Designing a minibinder against a ribosomal subunit interface protein

The target was the ribosomal subunit interface protein from Candidatus Harrisonbacteria.

Target sequence: MKINIKTKNFDLTPIIKEYVEEKIGSLSKLVEKYGDVIVDVEASKPSMHHNKGDKVFYAEANLDLPNKLLRAENSDFDIYVAINGVKDKLRQEILKYKDQQSDH

Starting binder: DEKEEVIELFDELSELLDELIKKYPGNREVRALFKILLRIAHEYADEDNEYSYSEIYEELEELKEEAQKVIEELQ

Predicted starting complex, target first:
Amino acid sequence: MKINIKTKNFDLTPIIKEYVEEKIGSLSKLVEKYGDVIVDVEASKPSMHHNKGDKVFYAEANLDLPNKLLRAENSDFDIYVAINGVKDKLRQEILKYKDQQSDH
Amino acid sequence: DEKEEVIELFDELSELLDELIKKYPGNREVRALFKILLRIAHEYADEDNEYSYSEIYEELEELKEEAQKVIEELQ
């Protein structure tokens, strides 16, 4: 699994980079039979002066599988929570894709 | 609130450890501190997290103390 990371309006620090690689990388076993798959992870912080109570960070992941692009997104006030939610949603998309692969 | 206090202390430690990694690349003690901070991020961000924010804050305070000891040793 190759993980590409892009950030917008905040710095990709070493800790955030390693966290994304570990969280998204935890899914690699589920997709290892498809070879070296590519995951594009984007995270962004909205501009200042958003409405109070709005989520601050947005994260999404796009996983390129045979004949299908799987996508998950999540937002939270905390970047680590936002990324964890993306991982959980992407896991569900992977399981759904595998269930659709004829052997059920 | 407690979540905001955790986020603030976490960010403080992240900045400190980023500087230590730049000053002492490859140092085993600095790398160990980084891995502990990374583990703490996993602990509090997980949806089935069993730790309270108060407990996470205590872990961060302990990590800050360890980082200060490592800094003193590197002087």

Nothing here was measured experimentally: all structures and binding effects are computational predictions.

Step 1. With p.Phe34Tyr + p.His42Glu, computed binding went down sharply, and no reliable pose emerged. In the binder's second helix, Phe34 had rested against target Pro14, Ile15 and Glu18, while His42 had touched Tyr19 and Lys23 and hydrogen-bonded to Glu22. A glutamate might repel Glu22, and tyrosine's hydroxyl might be costly to bury, but the pair left the cause unresolved. The starting design remained the incumbent, the best so far.

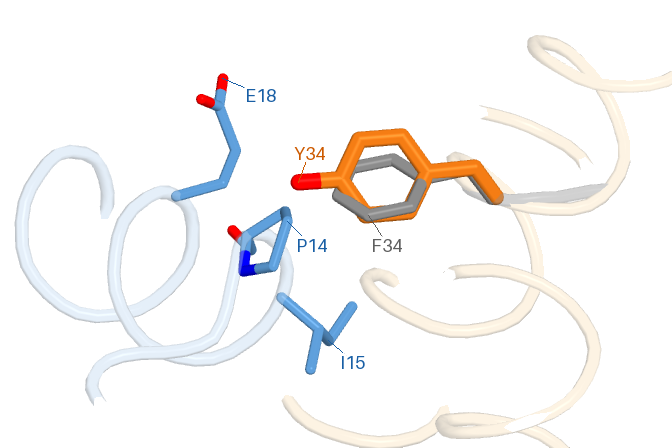
The p.Phe34Tyr variant is overlaid on the earlier pose near target Pro14, Ile15 and Glu18, with the old side chain gray, the new one orange and target residues blue. These views use one predicted model apiece and draw its polar contacts as dashes; the description keeps to bonds found in a majority of the models.

Step 2. The swap p.Leu38Arg was predicted to be severely damaging. Leu38, in the second helix, had lain against Ile15, Glu18, Tyr19 and Glu22 along a target helix, and the variant could not be placed with confidence. Nearby glutamates might seem to invite arginine, but its long, charged side chain probably fitted poorly beside Ile15 and Tyr19.

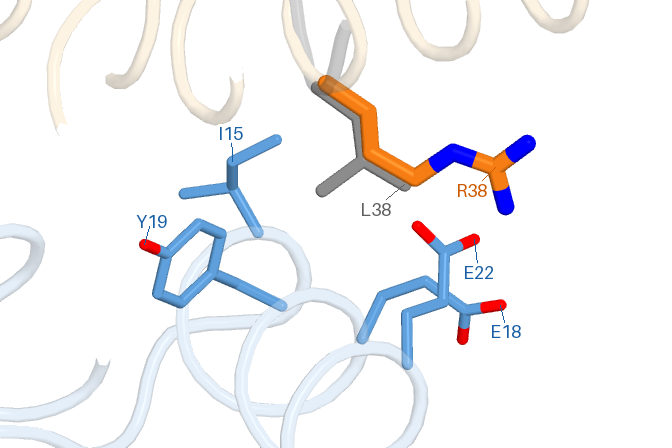
The p.Leu38Arg variant is overlaid on the earlier pose beside target Ile15, Glu18, Tyr19 and Glu22.

Step 3. The pair p.Ala41Val + p.Ala45Ile scored far below the incumbent and gave no dependable complex. Both alanines sat in the second helix, Ala41 against target Tyr19 and Tyr80, and Ala45 against Tyr80 and Val81, with a backbone hydrogen bond to Asn84. Alanine lets helices approach closely, so branched replacements at either site may have held the proteins apart.

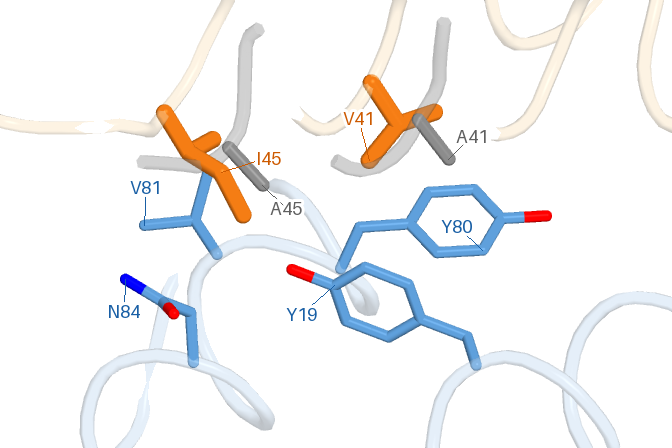
The swaps p.Ala41Val + p.Ala45Ile are shown with target Tyr19, Tyr80, Val81 and Asn84.

Step 4. Computed binding went up with p.Asp18Asn, which gave a new incumbent. In the binder's first helix, Asp18 had touched only target Pro14. Asn18 also reached Ile15 and hydrogen-bonded to its backbone. Unlike aspartate, asparagine is neutral and can donate a hydrogen bond, which plausibly suited this spot. Binder Ile21 also gained contact with Pro14, although binder Lys3 lost its salt bridge to Asp76 and binder Phe10 drew away from Ile15.

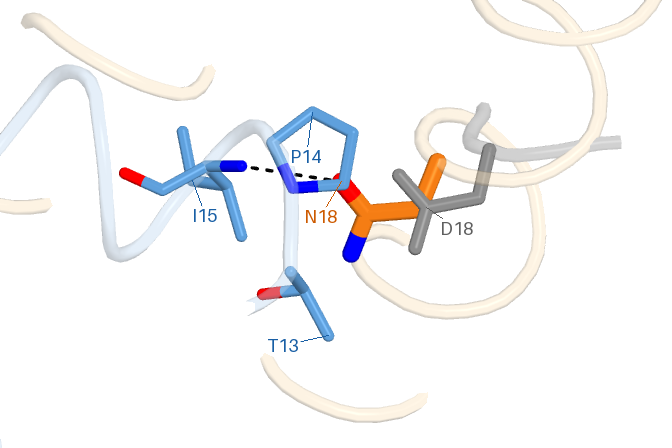
The swap p.Asp18Asn is shown with target Thr13, Pro14 and Ile15.

Step 5. The variant p.Ile21Glu was predicted to bind worse than the incumbent. Ile21, in the first helix, had covered target Pro14, whereas glutamate found no lasting partner. Binder Asn18 also lost its backbone hydrogen bond to Ile15. The binder's Lys3 and Phe10 regained their old contacts with Asp76 and Ile15, evidently without making up the difference. Proline's nonpolar ring probably favored the hydrophobic neighbor.

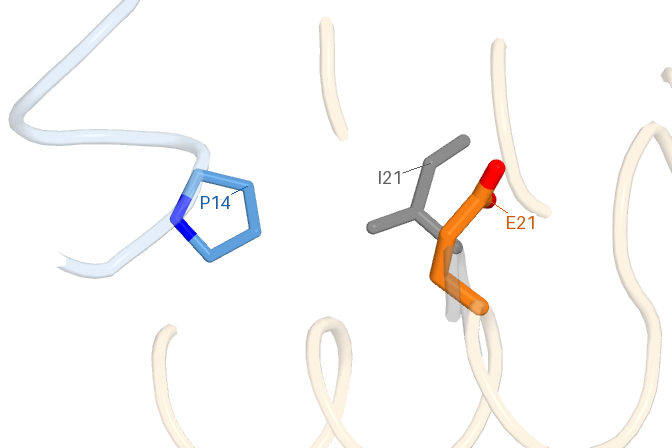
The swap p.Ile21Glu is shown with target Pro14.

Step 6. Combining p.Asn18Gln + p.Ala41Glu sent computed binding far down, leaving no trustworthy pose. Binder Asn18 had supplied the hydrogen bond to the target's Ile15 backbone, and glutamine would carry the same amide one carbon farther out. Glutamate would put bulk and charge where binder Ala41 had met Tyr19 and Tyr80. Either change could have been responsible.

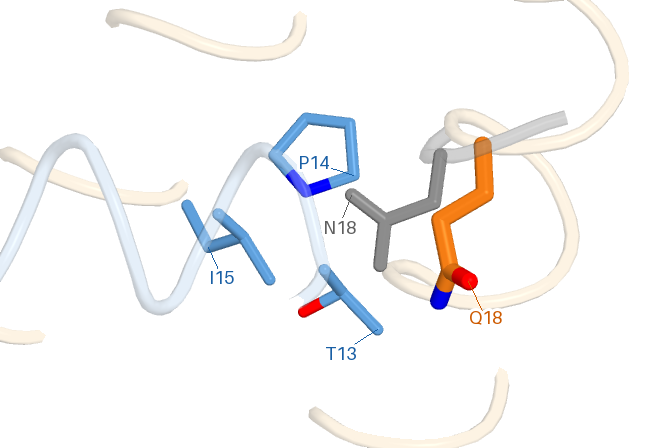
The variant carrying p.Asn18Gln is overlaid on the earlier pose near target Thr13, Pro14 and Ile15.

Step 7. The design with p.Ile7Asn + p.Ala41Arg was predicted to bind much worse. Ile7, in the first helix, had touched Asp78 in a target loop, but Asn7 made no consistent contact. Arg41 still lay against target Tyr19 and Tyr80, yet binder Phe10 lost Tyr80, and binder Tyr44 lost both its packing and its hydrogen bond with Asp78. The large arginine may have pried this region open, though its effect was not isolated.

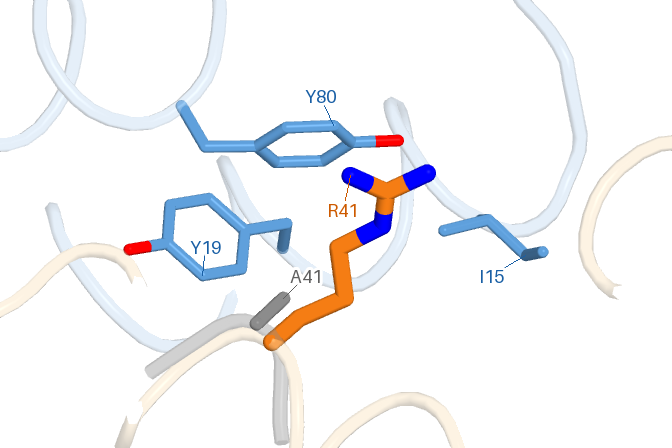
The swap p.Ala41Arg is shown with target Ile15, Tyr19 and Tyr80.

Step 8. The swaps p.Ile7Lys + p.Leu38Val were predicted to be advantageous, and both were carried forward. Where binder Ile7 had merely leaned on target Asp78, lysine formed a salt bridge, a natural match for an acidic loop residue. Val38 kept only Glu18 of leucine's partners, giving up Ile15, Tyr19 and Glu22. The new charge pair may have outweighed that loss, or the smaller valine may have eased the fit.

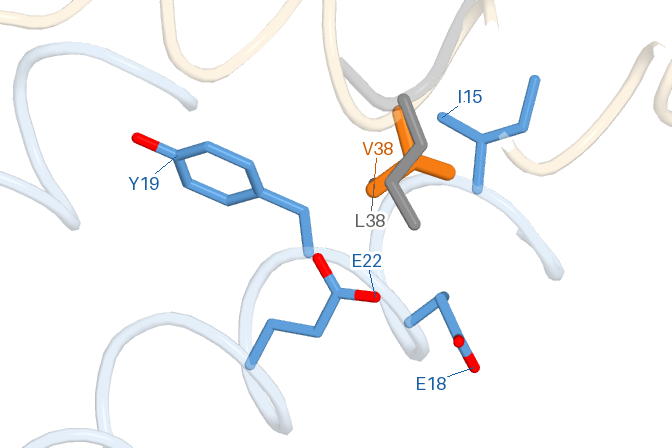
The swap p.Leu38Val is shown with target Ile15, Glu18, Tyr19 and Glu22.

Step 9. The variant p.Phe34Tyr + p.His42Asn scored well below the new incumbent, with no credible pose. Binder Phe34 had covered target Pro14, Ile15 and Glu18, and His42 had by now been hydrogen-bonding to both Glu22 and Lys23. The shorter asparagine may not have reached them. Since p.Phe34Tyr also appeared in step 1, its hydroxyl was a shared suspect, but His42 had been replaced both times too.

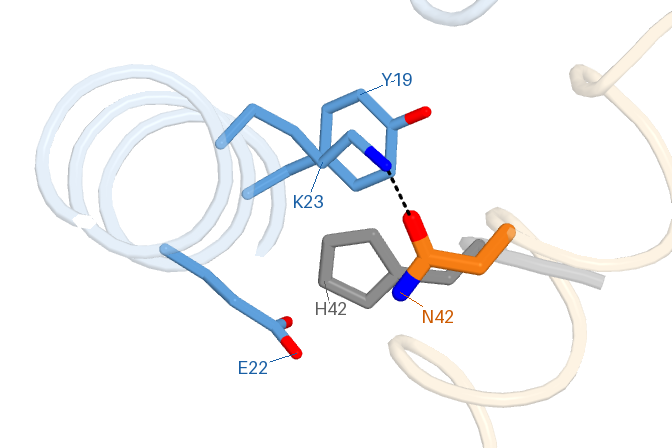
The swap p.His42Asn is shown with target Tyr19, Glu22 and Lys23.

Step 10. Computed binding dropped steeply with p.Phe10Ile + p.Ser14Asn, both in the first helix. Ile10 still touched target Tyr80, as phenylalanine had. Ser14 had only grazed Ile15 and Tyr80, and Asn14 added just a faint contact with Thr13. Elsewhere, binder Lys7 stayed against Asp78 but lost the salt bridge, and binder Asn18 and Lys22 came away from Pro14. Losing the aromatic ring or enlarging position 14 may have shifted the whole helix.

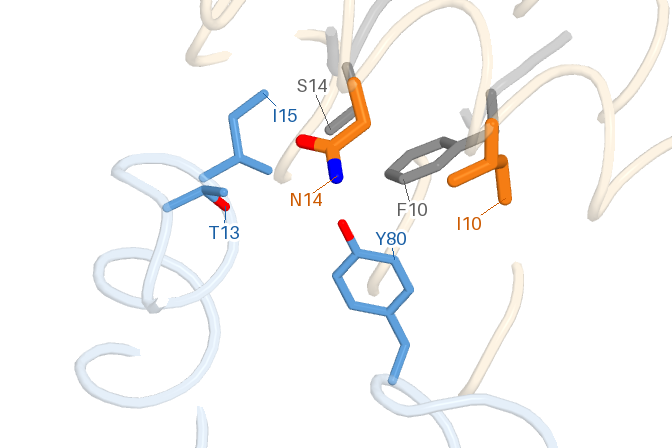
The swaps p.Phe10Ile + p.Ser14Asn are shown with target Thr13, Ile15 and Tyr80.

Step 11. The combination p.Val38Tyr + p.Ala45Leu was predicted to be highly damaging, and its placement on the target was uncertain. Binder Val38 had sat against target Glu18, and Ala45 against Tyr80 and Val81. Both replacements were considerably larger, so crowding along the second helix was a reasonable inference, consistent with steps 2 and 3.

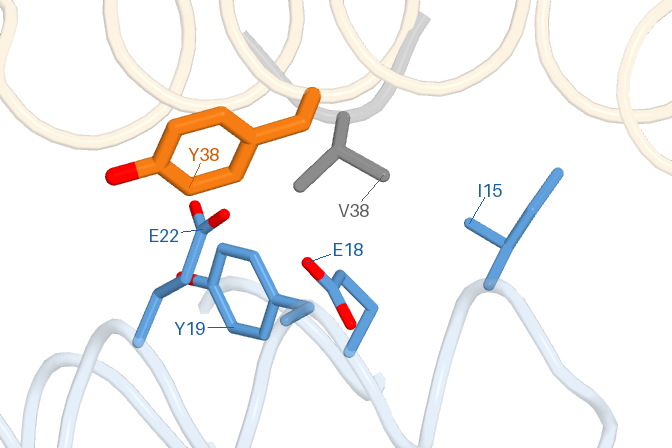
The variant carrying p.Val38Tyr is overlaid on the earlier pose beside target Ile15, Glu18, Tyr19 and Glu22.

Step 12. With p.Leu17Phe + p.Tyr44Trp, the binder scored below the incumbent. Phe17, in the first helix, only brushed target Ile15, just as leucine had. Trp44, in the second, preserved tyrosine's packing and hydrogen bond with Asp78, since its ring nitrogen can also act as a donor. The larger rings gained no new partners, but the contacts did not explain the decline.

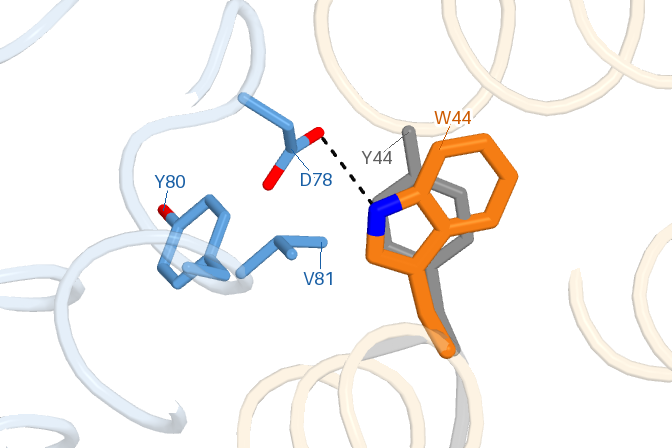
The swap p.Tyr44Trp is shown with target Asp78, Tyr80 and Val81.

Step 13. The design carrying p.Ser14Ala + p.Leu37Ile was predicted to bind better and became the incumbent. Binder Ala14 kept serine's light touch on target Ile15 and lost the one on Tyr80. Ile37, in the second helix, met Ile15 as leucine had. These contacts offered no clear explanation. Alanine favors helices and removes a hydroxyl from a nonpolar neighborhood, and isoleucine may have fitted more snugly, but neither swap was tested alone.

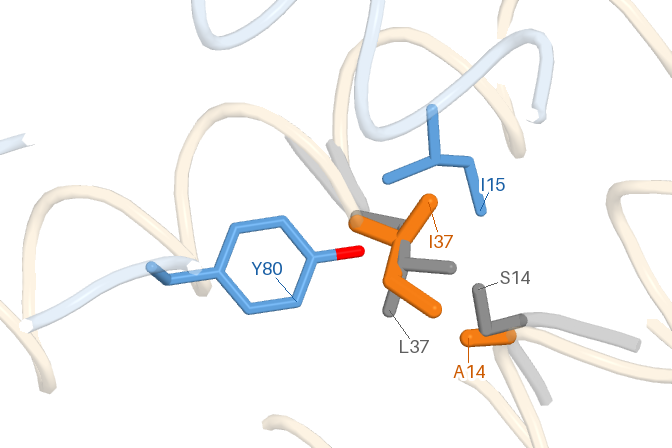
The swaps p.Ser14Ala + p.Leu37Ile are shown with target Ile15 and Tyr80.

Step 14. On its own, p.His42Gln brought computed binding down. Binder His42 had packed against target Tyr19, Glu22 and Lys23 and hydrogen-bonded to the latter two. Glutamine kept the bond to Glu22 and touched Tyr19 and Lys23, but lost the Lys23 bond and the packing on Glu22. Binder Tyr44 also lost its hydrogen bond to Asp78. Histidine's rigid ring, able to both donate and accept, probably served these partners better than a flexible amide.

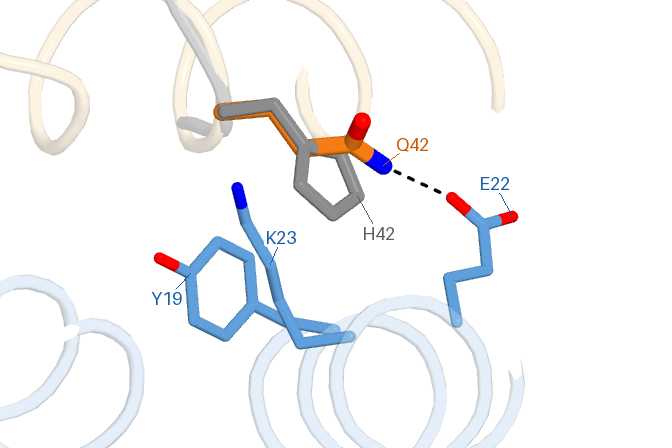
The swap p.His42Gln is shown with target Tyr19, Glu22 and Lys23.

Step 15. The pair p.Ala41Ile + p.Glu73Ala was predicted to bind worse. Position 73, in the binder's third helix, had no stable target contact before or after. Ile41 retained target Tyr19 and Tyr80, but neighboring His42 lost its packing on Glu22 and its hydrogen bond to Lys23. Binder Asp46 gained a salt bridge to Lys23, while binder Glu47 came close to the like-charged Asp88. Extra bulk at position 41 seemed the likelier cause.

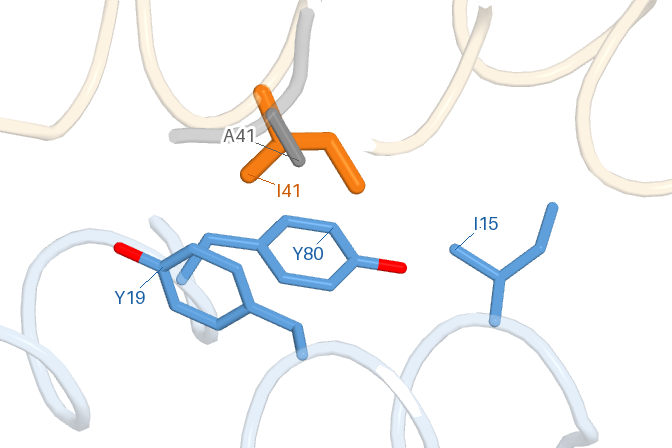
The swap p.Ala41Ile is shown with target Ile15, Tyr19 and Tyr80.

Step 16. The variant p.Leu17Ile + p.Ala41Ile scored below the incumbent. Binder Ile17 made fuller contact with target Ile15 than leucine had, and Ile41 again met Tyr19 and Tyr80. The changes around binder His42, Asp46 and Glu47 matched those of step 15. Seeing the same rearrangement with a different companion swap strengthened the inference that isoleucine at position 41 disturbed the fit.

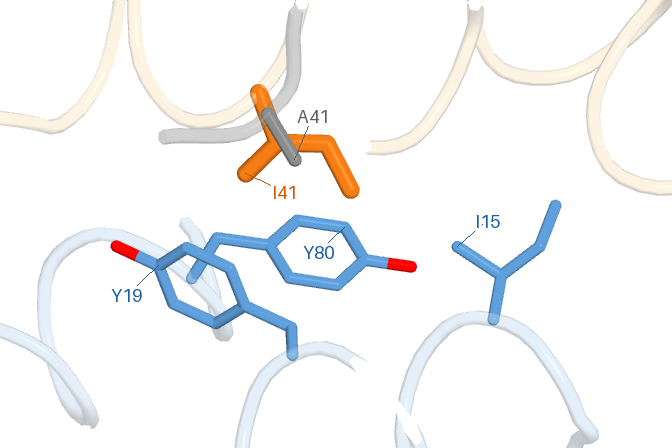
The swap p.Ala41Ile is shown in this variant with target Ile15, Tyr19 and Tyr80.

The best design overall came from step 13 and carried p.Ile7Lys + p.Ser14Ala + p.Asp18Asn + p.Leu37Ile + p.Leu38Val. It was predicted to bind far better than the starting design, with a confidently modelled interface.

Final binder: DEKEEVKELFDELAELLNELIKKYPGNREVRALFKIIVRIAHEYADEDNEYSYSEIYEELEELKEEAQKVIEELQ

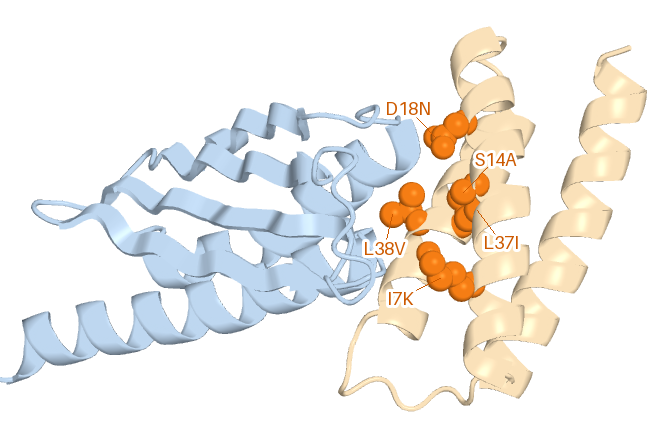
The whole final complex is shown with the target pale blue, the binder pale orange and the side chains that differ from the start as orange spheres.

The predictions favored a binder that covered target Pro14 and Ile15 with nonpolar side chains, here Ile21, Phe34 and Ile37, and placed a neutral amide, Asn18, beside the Ile15 backbone. They favored a modest aliphatic residue at binder position 38 and alanine at positions 14, 41 and 45, with Phe10 joining the last two against target Tyr80. Among the polar contacts, they favored His42 hydrogen-bonding to target Glu22 and Lys23, and Lys7 and Tyr44 engaging target Asp78 through a salt bridge and a hydrogen bond.

The predictions argued against an acidic residue at binder position 18 or 21, arginine at 38, and giving up His42. Every design that enlarged Ala41 or Ala45, added a hydroxyl to Phe34 or put tyrosine at 38 also scored below its incumbent, although those swaps always came in pairs, so their individual effects remained uncertain.